# A minibinder against the sheet and loops of Hcp

The starting design is an 81-residue minibinder that lays its third helix across a β-sheet of Hcp, the type VI secretion system tube protein, here from a Gammaproteobacteria bacterium. Its second helix reaches toward an acidic loop beside the sheet. All structures and outcomes described here are computed, and none has been measured in an experiment.

Target sequence: MSIYIQYGGIIGQASDAEHKGWMTAYKLAWDVDREITSAASTRGDRESSNASMGELSFVRAMDIATVDLFAEACCGQGKQAVIHLTKTGKGRGDEVYMAYTLKNCFVSDYAVSITPDHRDRPMEIITLGFTYAEVRYTSYDDKGIPITSASRSFDAATNIVG

Starting binder: GFPVFRTVDDALRELRRQVAATGNRRIARAFNEVAEAIENGDDSVTLFIDRHRLARKIEKYAGSDEMADTLAQLADLARRQ

Here is the predicted structure of the unmutated complex.
């Protein structure tokens, strides 16, 4: 399984034929949460609030994209992010089974971890804040041809589900 | 001054108490990931992202300088082990 990230016009070092020039990542973490208060409490009511889309973080090795990610963290304006999760299919190589499309993104945090005793590339973590997310799932047949695709979206600025 | 911790276990115990006191489920979930990563001896990439996300949630939802300091000490102690 591989993680490919496109953010604005930033050029990465992915060599996969369908993701040439994308950024790669080792891990990704994201959550959406909604606080719910209990109506059963005699001292407090349980109620739901609007969904809070958490920030999305990904960890990667520093590469050619690092300087542009740093610049985005310092003074970047809203961009689009596209994130593809891929797996090896039976037929035609990697299949994109999950896609996230994030809009009005900002690099809200940028952090590095460096191992001084090695020649290994340092790790960086990038955190994206955004107001719109689309989640798309695609299933594939034994020949790597898409069978079904479904998506849902949420716009936190307008509180509209799509 | 904040308290100084000498061991991972002491820092982790105090952070658990602080997290519970917030009553915030986003902080609690992120803390559980950090605690599990430490207790299971997970790789450095997993610990790096888990502790970073917890720090972000503390800043965003709890606003506690003491909690941020406890996490920083925990991370430093865990790195030395």
């Amino acid at each position: 399984m591989s993680i490919y990230i496109q953010y604005g016009g930033i050029i990465g070092q992915a060599s996969d034929a369908e993701h040439k020039g994308w950024m790669t990542a080792y891990k990704l973490a994201w959550d959406v949460d909604r606080e719910i208060t209990s109506a059963a409490s005699t001292r407090g009511d349980r109620e739901s609030s609007n969904a809070s889309m958490g920030e999305l973080s990904f960890v990667r090795a520093m590469d050619i994209a690092t300087v542009d990610l740093f610049a985005e963290a310092c003074c970047g304006q809203g961009k689009q992010a596209v994130i593809h999760l891929t797996k090896t299919g039976k037929g035609r190589g990697d299949e994109v089974y999950m896609a996230y499309t994030l809009k009005n993104c900002f690099v809200s945090d940028y952090a590095v971890s460096i191992t001084p005793d090695h020649r290994d590339r340092p790790m960086e973590i990038i955190t994206l804040g955004f107001t719109y997310a689309e989640v798309r799932y695609t299933s594939y047949d034994d020949k790597g041809i898409p069978i079904t695709s479904a998506s849902r979206s949420f716009d936190a600025a307008t509180n509209i589900v799509g | 001054g904040f308290p100084v911790f000498r061991t991972v276990d002491d820092a982790l115990r105090e952070l658990r108490r602080q997290v519970a006191a917030t009553g915030n489920r986003r902080i609690a979930r992120a803390f559980n990931e950090v605690a599990e990563a430490i207790e299971n001896g997970d790789d450095s990439v997993t610990l790096f992202i888990d502790r970073h996300r917890l720090a972000r949630k503390i800043e965003k939802y709890a606003g506690s300088d003491e909690m941020a300091d406890t996490l920083a000490q925990l991370a430093d102690l865990a790195r030395r082990q």

On helix 3, the binder's V45, F48 and I49 cover a hydrophobic patch formed by Hcp's V59, M123 and I125. Farther along the helix, R53, R56 and K57 meet the target's acidic D31, E55 and D109. From helix 2, R25, R26 and R29 converge on target D33. Each mutant is made from and compared with the reference, meaning the best design so far, and substitutions are always in the binder.

## Helix 3 on the sheet

T46Q makes the modelled interaction stronger and becomes the reference. The threonine hydrogen-bonds to Hcp's K27, whereas the glutamine only grazes it, so the local contact does not explain the gain. The pose shifts, however. Binder V45 leaves target Y26, and binder R26 moves from target D33 to a salt bridge with D31 and a hydrogen bond to the backbone of S52. The benefit may lie in this new seating.

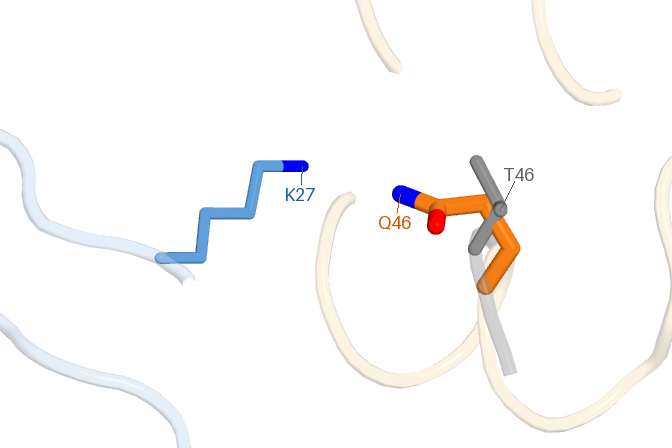
T46Q beside target K27, with the old binder laid onto the new pose, the old side chain in gray, the new one in orange and the target residue in blue. Each close-up shows one of several predicted models, with close polar atoms joined by dashes; the text counts only contacts that most of the models share.

With F48Q, the modelled interaction gets weaker, and the phenylalanine stays. In the reference its ring rests against Hcp's A111, V112, S113 and I125. Glutamine exchanges that packing for hydrogen bonds to target S113 and the backbone of I114. These probably repay too little, since an amide can make similar bonds with water and covers a nonpolar surface poorly.

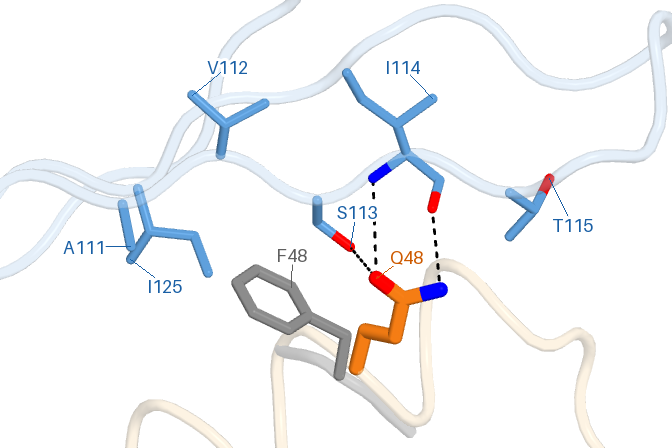
F48Q among target residues A111 to T115 and I125.

## The loops around Hcp's D31 and E55

R26Q/Q46T weakens the modelled interaction and is set aside. In the reference, R26 links two Hcp loops by pairing with D31 and hydrogen-bonding to both the backbone and side chain of S52, while Q46 just brushes target K27. The mutant cannot be placed reliably, so its contacts are unknown. Losing the arginine's charge and reach is a plausible cause, but the pair also undoes the earlier gain from T46Q.

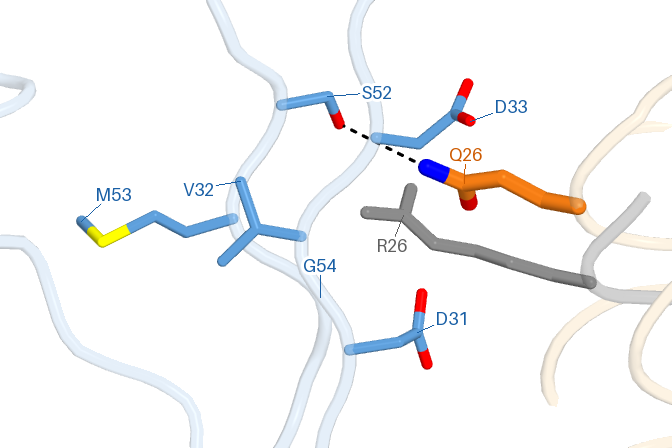
R26Q with the target loop segments D31 to D33 and S52 to G54.

K57E leaves the modelled interaction about as strong as before, and the reference keeps its lysine. In this pose, that helix 3 residue only skims Hcp's D31 and E55. Glutamate puts a negative charge near D31 at no evident cost, perhaps because the position is exposed enough for water to screen the repulsion.

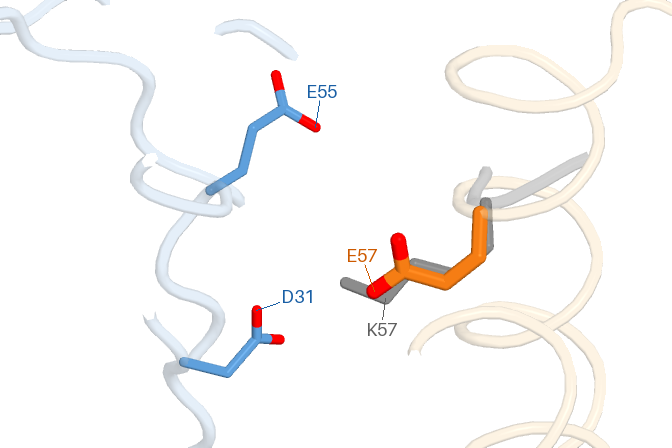
K57E near target D31 and E55.

The modelled interaction becomes far weaker with Y61F, which is not kept. The tyrosine, on helix 3, makes only glancing contact with Hcp's G54, yet without its hydroxyl the binder has no dependable predicted placement. The contacts do not account for so large an effect.

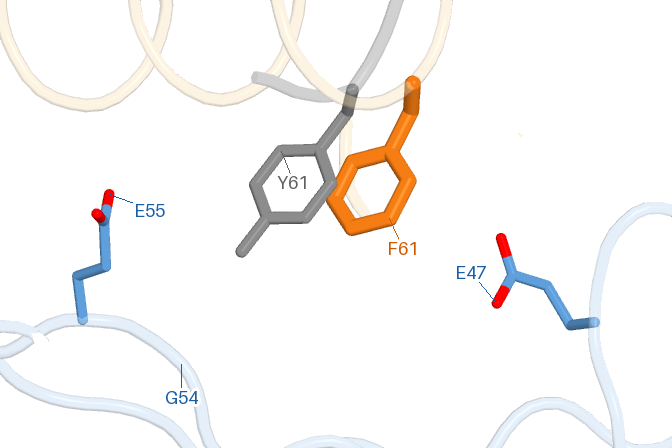
Y61F with target E47, G54 and E55.

## The middle of the sheet and its charged border

I49F strengthens the modelled interaction and is carried forward. In the reference, the isoleucine leans only on Hcp's V59. Phenylalanine spreads over neighbouring target strands, touching K27, L28 and A29, then S57, F58 and V59, and also I125. The broad ring seems to fill space that isoleucine leaves open. Binder R26, V45 and F48 also gain packing against target S52, V59 and M123 respectively, although binder R53 loses its hydrogen bond to target S57.

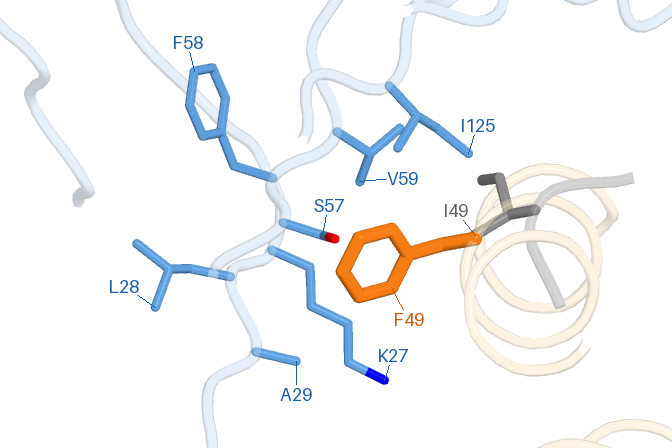
I49F over target K27 to A29, S57 to V59 and I125.

Combining F49Q/R56Y gives a far weaker modelled interaction, so the reference stands. The pair replaces the central ring with a polar amide and removes a helix 3 arginine that forms a salt bridge with Hcp's E55, hydrogen-bonds to S108 and lies against D109. No trustworthy pose emerges. Lost packing and lost charge pairing could both contribute, and their shares cannot be separated.

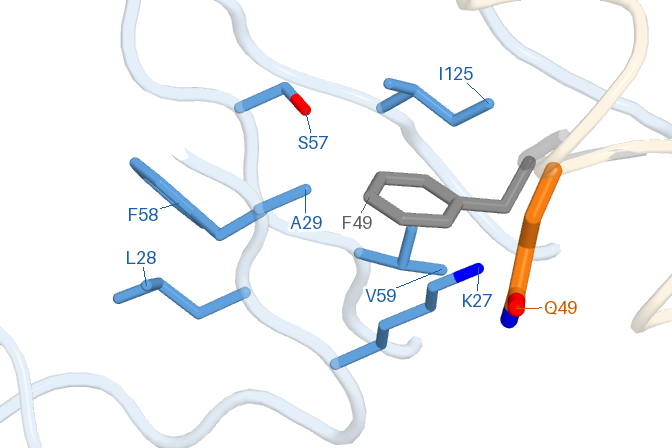
F49Q with target K27 to A29, S57 to V59 and I125.

For F48L/F49Y the modelled interaction is weaker, and both phenylalanines are retained. Leucine at 48 still touches Hcp's S113 and M123 but misses V112 and I125. Tyrosine at 49 preserves the ring's packing and adds hydrogen bonds to target S57 and the backbone of A29.

Elsewhere, binder Q46 gains a hydrogen bond to target K27, but the salt bridges from binder D50 to target K27 and from binder R53 to target D31 disappear, as does binder H52's contact with target A111. The smaller leucine may cover too little, or accommodating the hydroxyl may disturb the helix's other contacts. Either way, extra hydrogen bonds do not guarantee a gain.

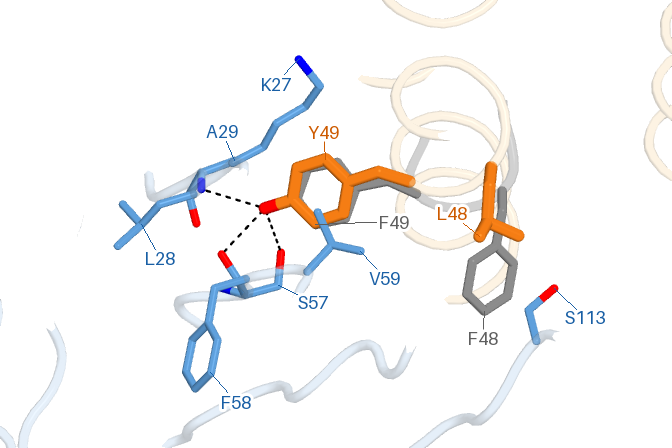
F49Y and F48L with target K27 to A29, S57 to V59 and S113.

R26H/R53S greatly weakens the modelled interaction and is dropped. Both arginines form salt bridges with Hcp's D31, one from each interface helix. Histidine at 26 manages a hydrogen bond to D31 and rests on target D33, but no longer holds S52. Serine at 53 makes no lasting contact, giving up the arginine's packing on target A29 and S57 as well. Removing both charges from around D31 is a likely reason, though neither substitution is tested alone.

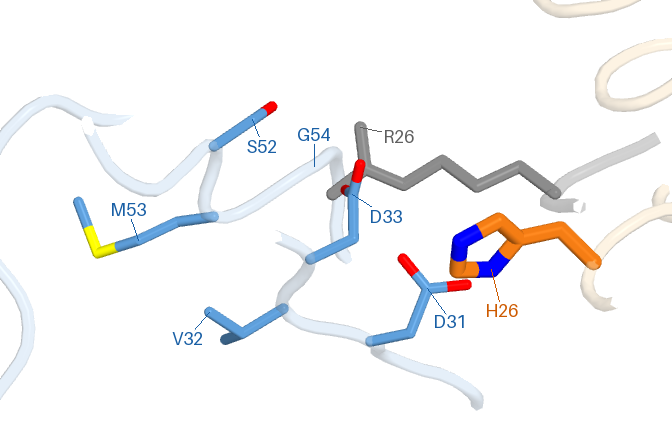
R26H beside target D31 to D33 and S52 to G54.

F49L yields a weaker modelled interaction, leaving the reference unchanged. Leucine reaches much of the same Hcp surface but not L28 or F58. Binder D50 also loses its salt bridge to target K27, and binder R26 and H52 lose packing on target D31 and A111 respectively. With both leucine and isoleucine behind phenylalanine, the site appears to reward a large, flat side chain beyond simple hydrophobicity.

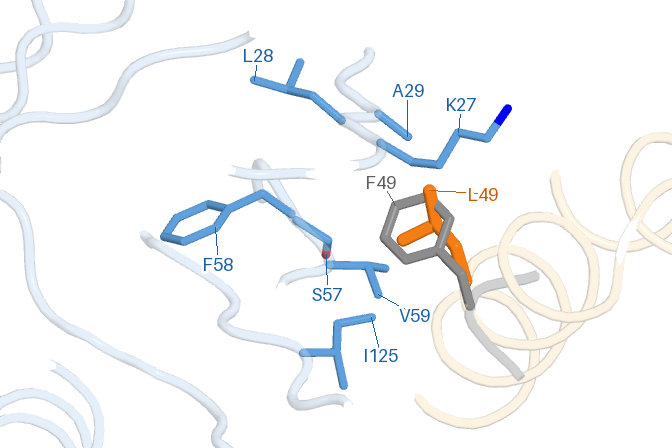
F49L against target K27 to A29, S57 to V59 and I125.

## The binder's body and the rim of the interface

After V8I, the modelled interaction is essentially unchanged, and the substitution is not adopted. Neither side chain at this helix 1 position has a persistent contact with Hcp, and the binder appears to tolerate the extra carbon.

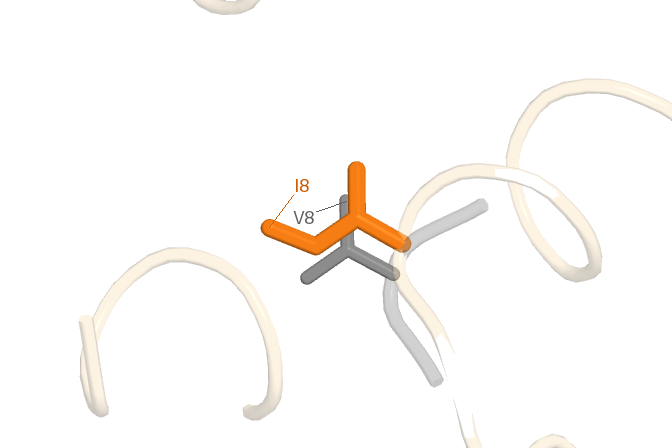
V8I on the binder, with no target residue near enough to be drawn.

S44L/R56E makes the modelled interaction weaker and is not carried forward. Position 44 on helix 3 has no stable target contact with either side chain. At 56, glutamate loses the salt bridge to Hcp's E55 and the hydrogen bond to S108. It finds a new hydrogen bond to target T127, and binder R26 adds packing on target D33, but the new carboxylate sits close to Hcp's D109. Charge reversal on this acidic patch is the likelier cause, although an indirect effect of L44 cannot be excluded.

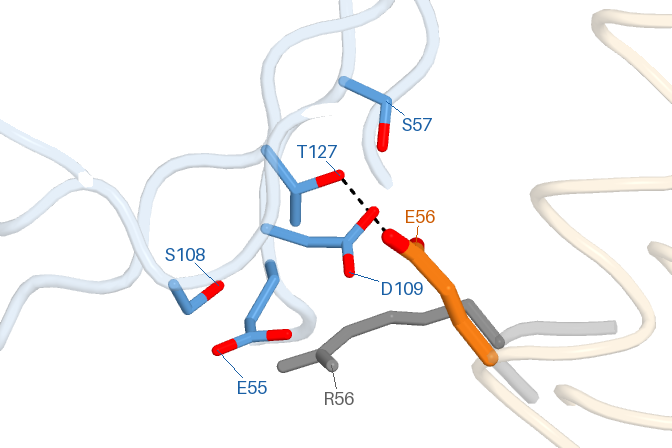
R56E among target E55, S57, S108, D109 and T127.

The modelled interaction gets stronger with A35V/Q46T, which becomes the reference. Position 35 on helix 2 does not engage Hcp steadily before or after, and the restored threonine only brushes target K27, where glutamine was packed against it. These contacts offer no explanation. Valine might adjust the binder's internal packing, but it is not tested alone. The result does show that a favourable design need not have glutamine at 46.

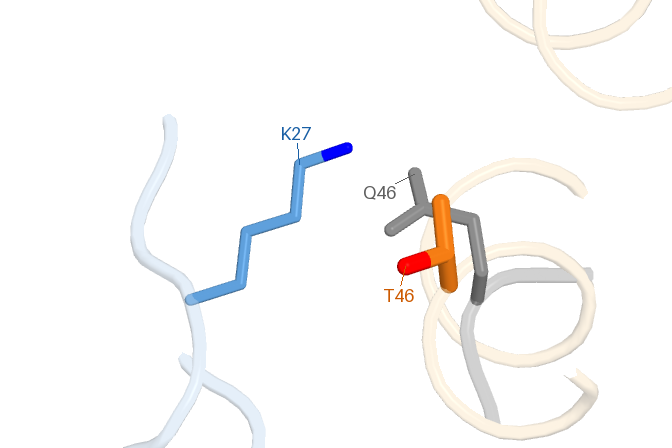
Q46T next to target K27.

D50E/K57F produces a stronger modelled interaction, and both substitutions are kept. Glutamate at 50 maintains the salt bridge to Hcp's K27 with a longer side chain. Phenylalanine at 57 gives up the salt bridge that lysine makes with target D31 in this reference, and hardly meets that residue. Meanwhile, binder R53 trades packing on target S57 for hydrogen bonds to S57 and the backbone of A29. An easier reach to K27 or a better-seated R53 could underlie the gain, which belongs to the pair as a whole.

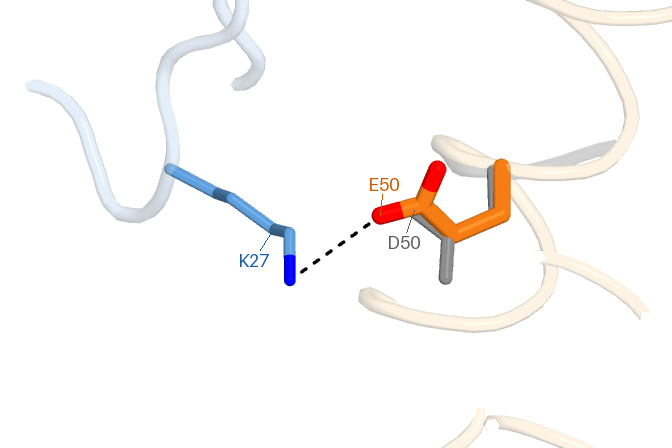
D50E next to target K27.

With K60I, the modelled interaction weakens, so the lysine remains. From helix 3 it lies along Hcp's E55 and forms a salt bridge with it, whereas the shorter, uncharged isoleucine scarcely reaches that residue. This suggests that the charge pair contributes even at the edge of the interface.

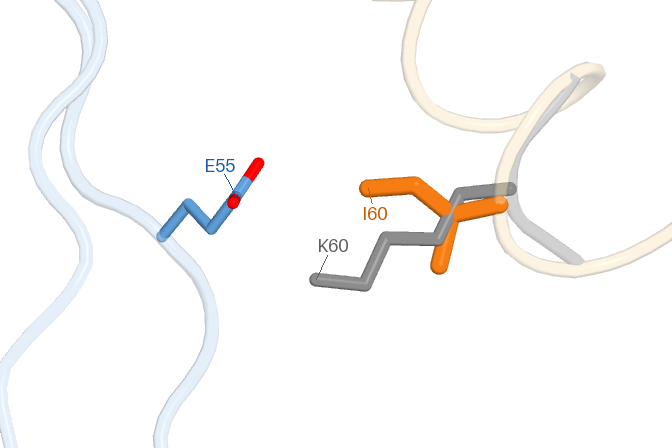
K60I beside target E55.

H52S makes no appreciable difference to the modelled interaction, and the reference keeps its histidine. Serine still touches Hcp's I125 but loses the hydrogen bond to D109 and the packing on A111, and binder E50 loses its salt bridge to target K27. New packing by binder V45, T46 and F48, on target Y26, K27 and E124 respectively, may compensate.

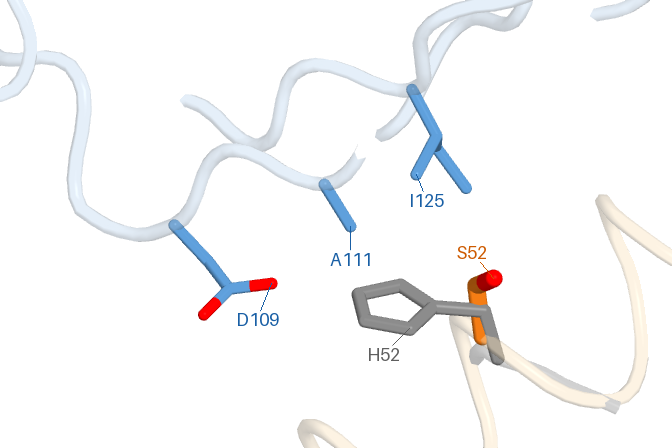
H52S with target D109, A111 and I125.

## The interface as a whole

The best design carries A35V/I49F/D50E/K57F, with position 46 back at its original threonine. Its modelled interaction is far stronger than that of the starting design, and its interface is predicted with confidence.

Final binder: GFPVFRTVDDALRELRRQVAATGNRRIARAFNEVVEAIENGDDSVTLFFERHRLARFIEKYAGSDEMADTLAQLADLARRQ

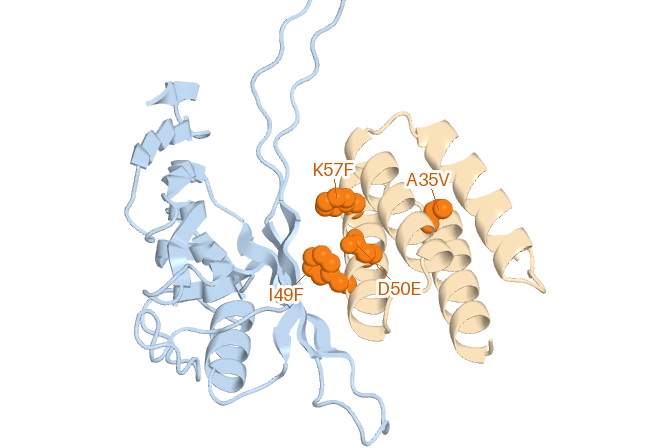
The whole final complex, with Hcp in pale blue, the binder in pale orange and the side chains that differ from the start as orange spheres.

The predictions favour a helix that presents an aromatic centre to Hcp's sheet. Phenylalanine at binder position 49 spans the target strands bearing A29, V59 and I125, and does better than isoleucine or leucine. Beside it, F48 covers target V112, S113, M123 and I125, with V45 extending the nonpolar patch. Every mutant that makes 48 or 49 smaller or more polar than phenylalanine fares worse, even when it adds hydrogen bonds.

Around this centre, the predictions favour long, positive side chains facing the target's acids: binder R26 and R53 at D31, R56 and K60 at E55, and the untested R25 at D33. The evidence is cleanest for K60, since R26, R53 and R56 are changed only in double mutants. An acidic residue at binder position 50 complements target K27, while position 57 does not need a positive charge and 52 tolerates serine. The changes to avoid are shortening or neutralising the basic anchors, placing an acid at 56 beside target D109, and removing the hydroxyl of binder Y61, which matters more in the predictions than its contacts suggest.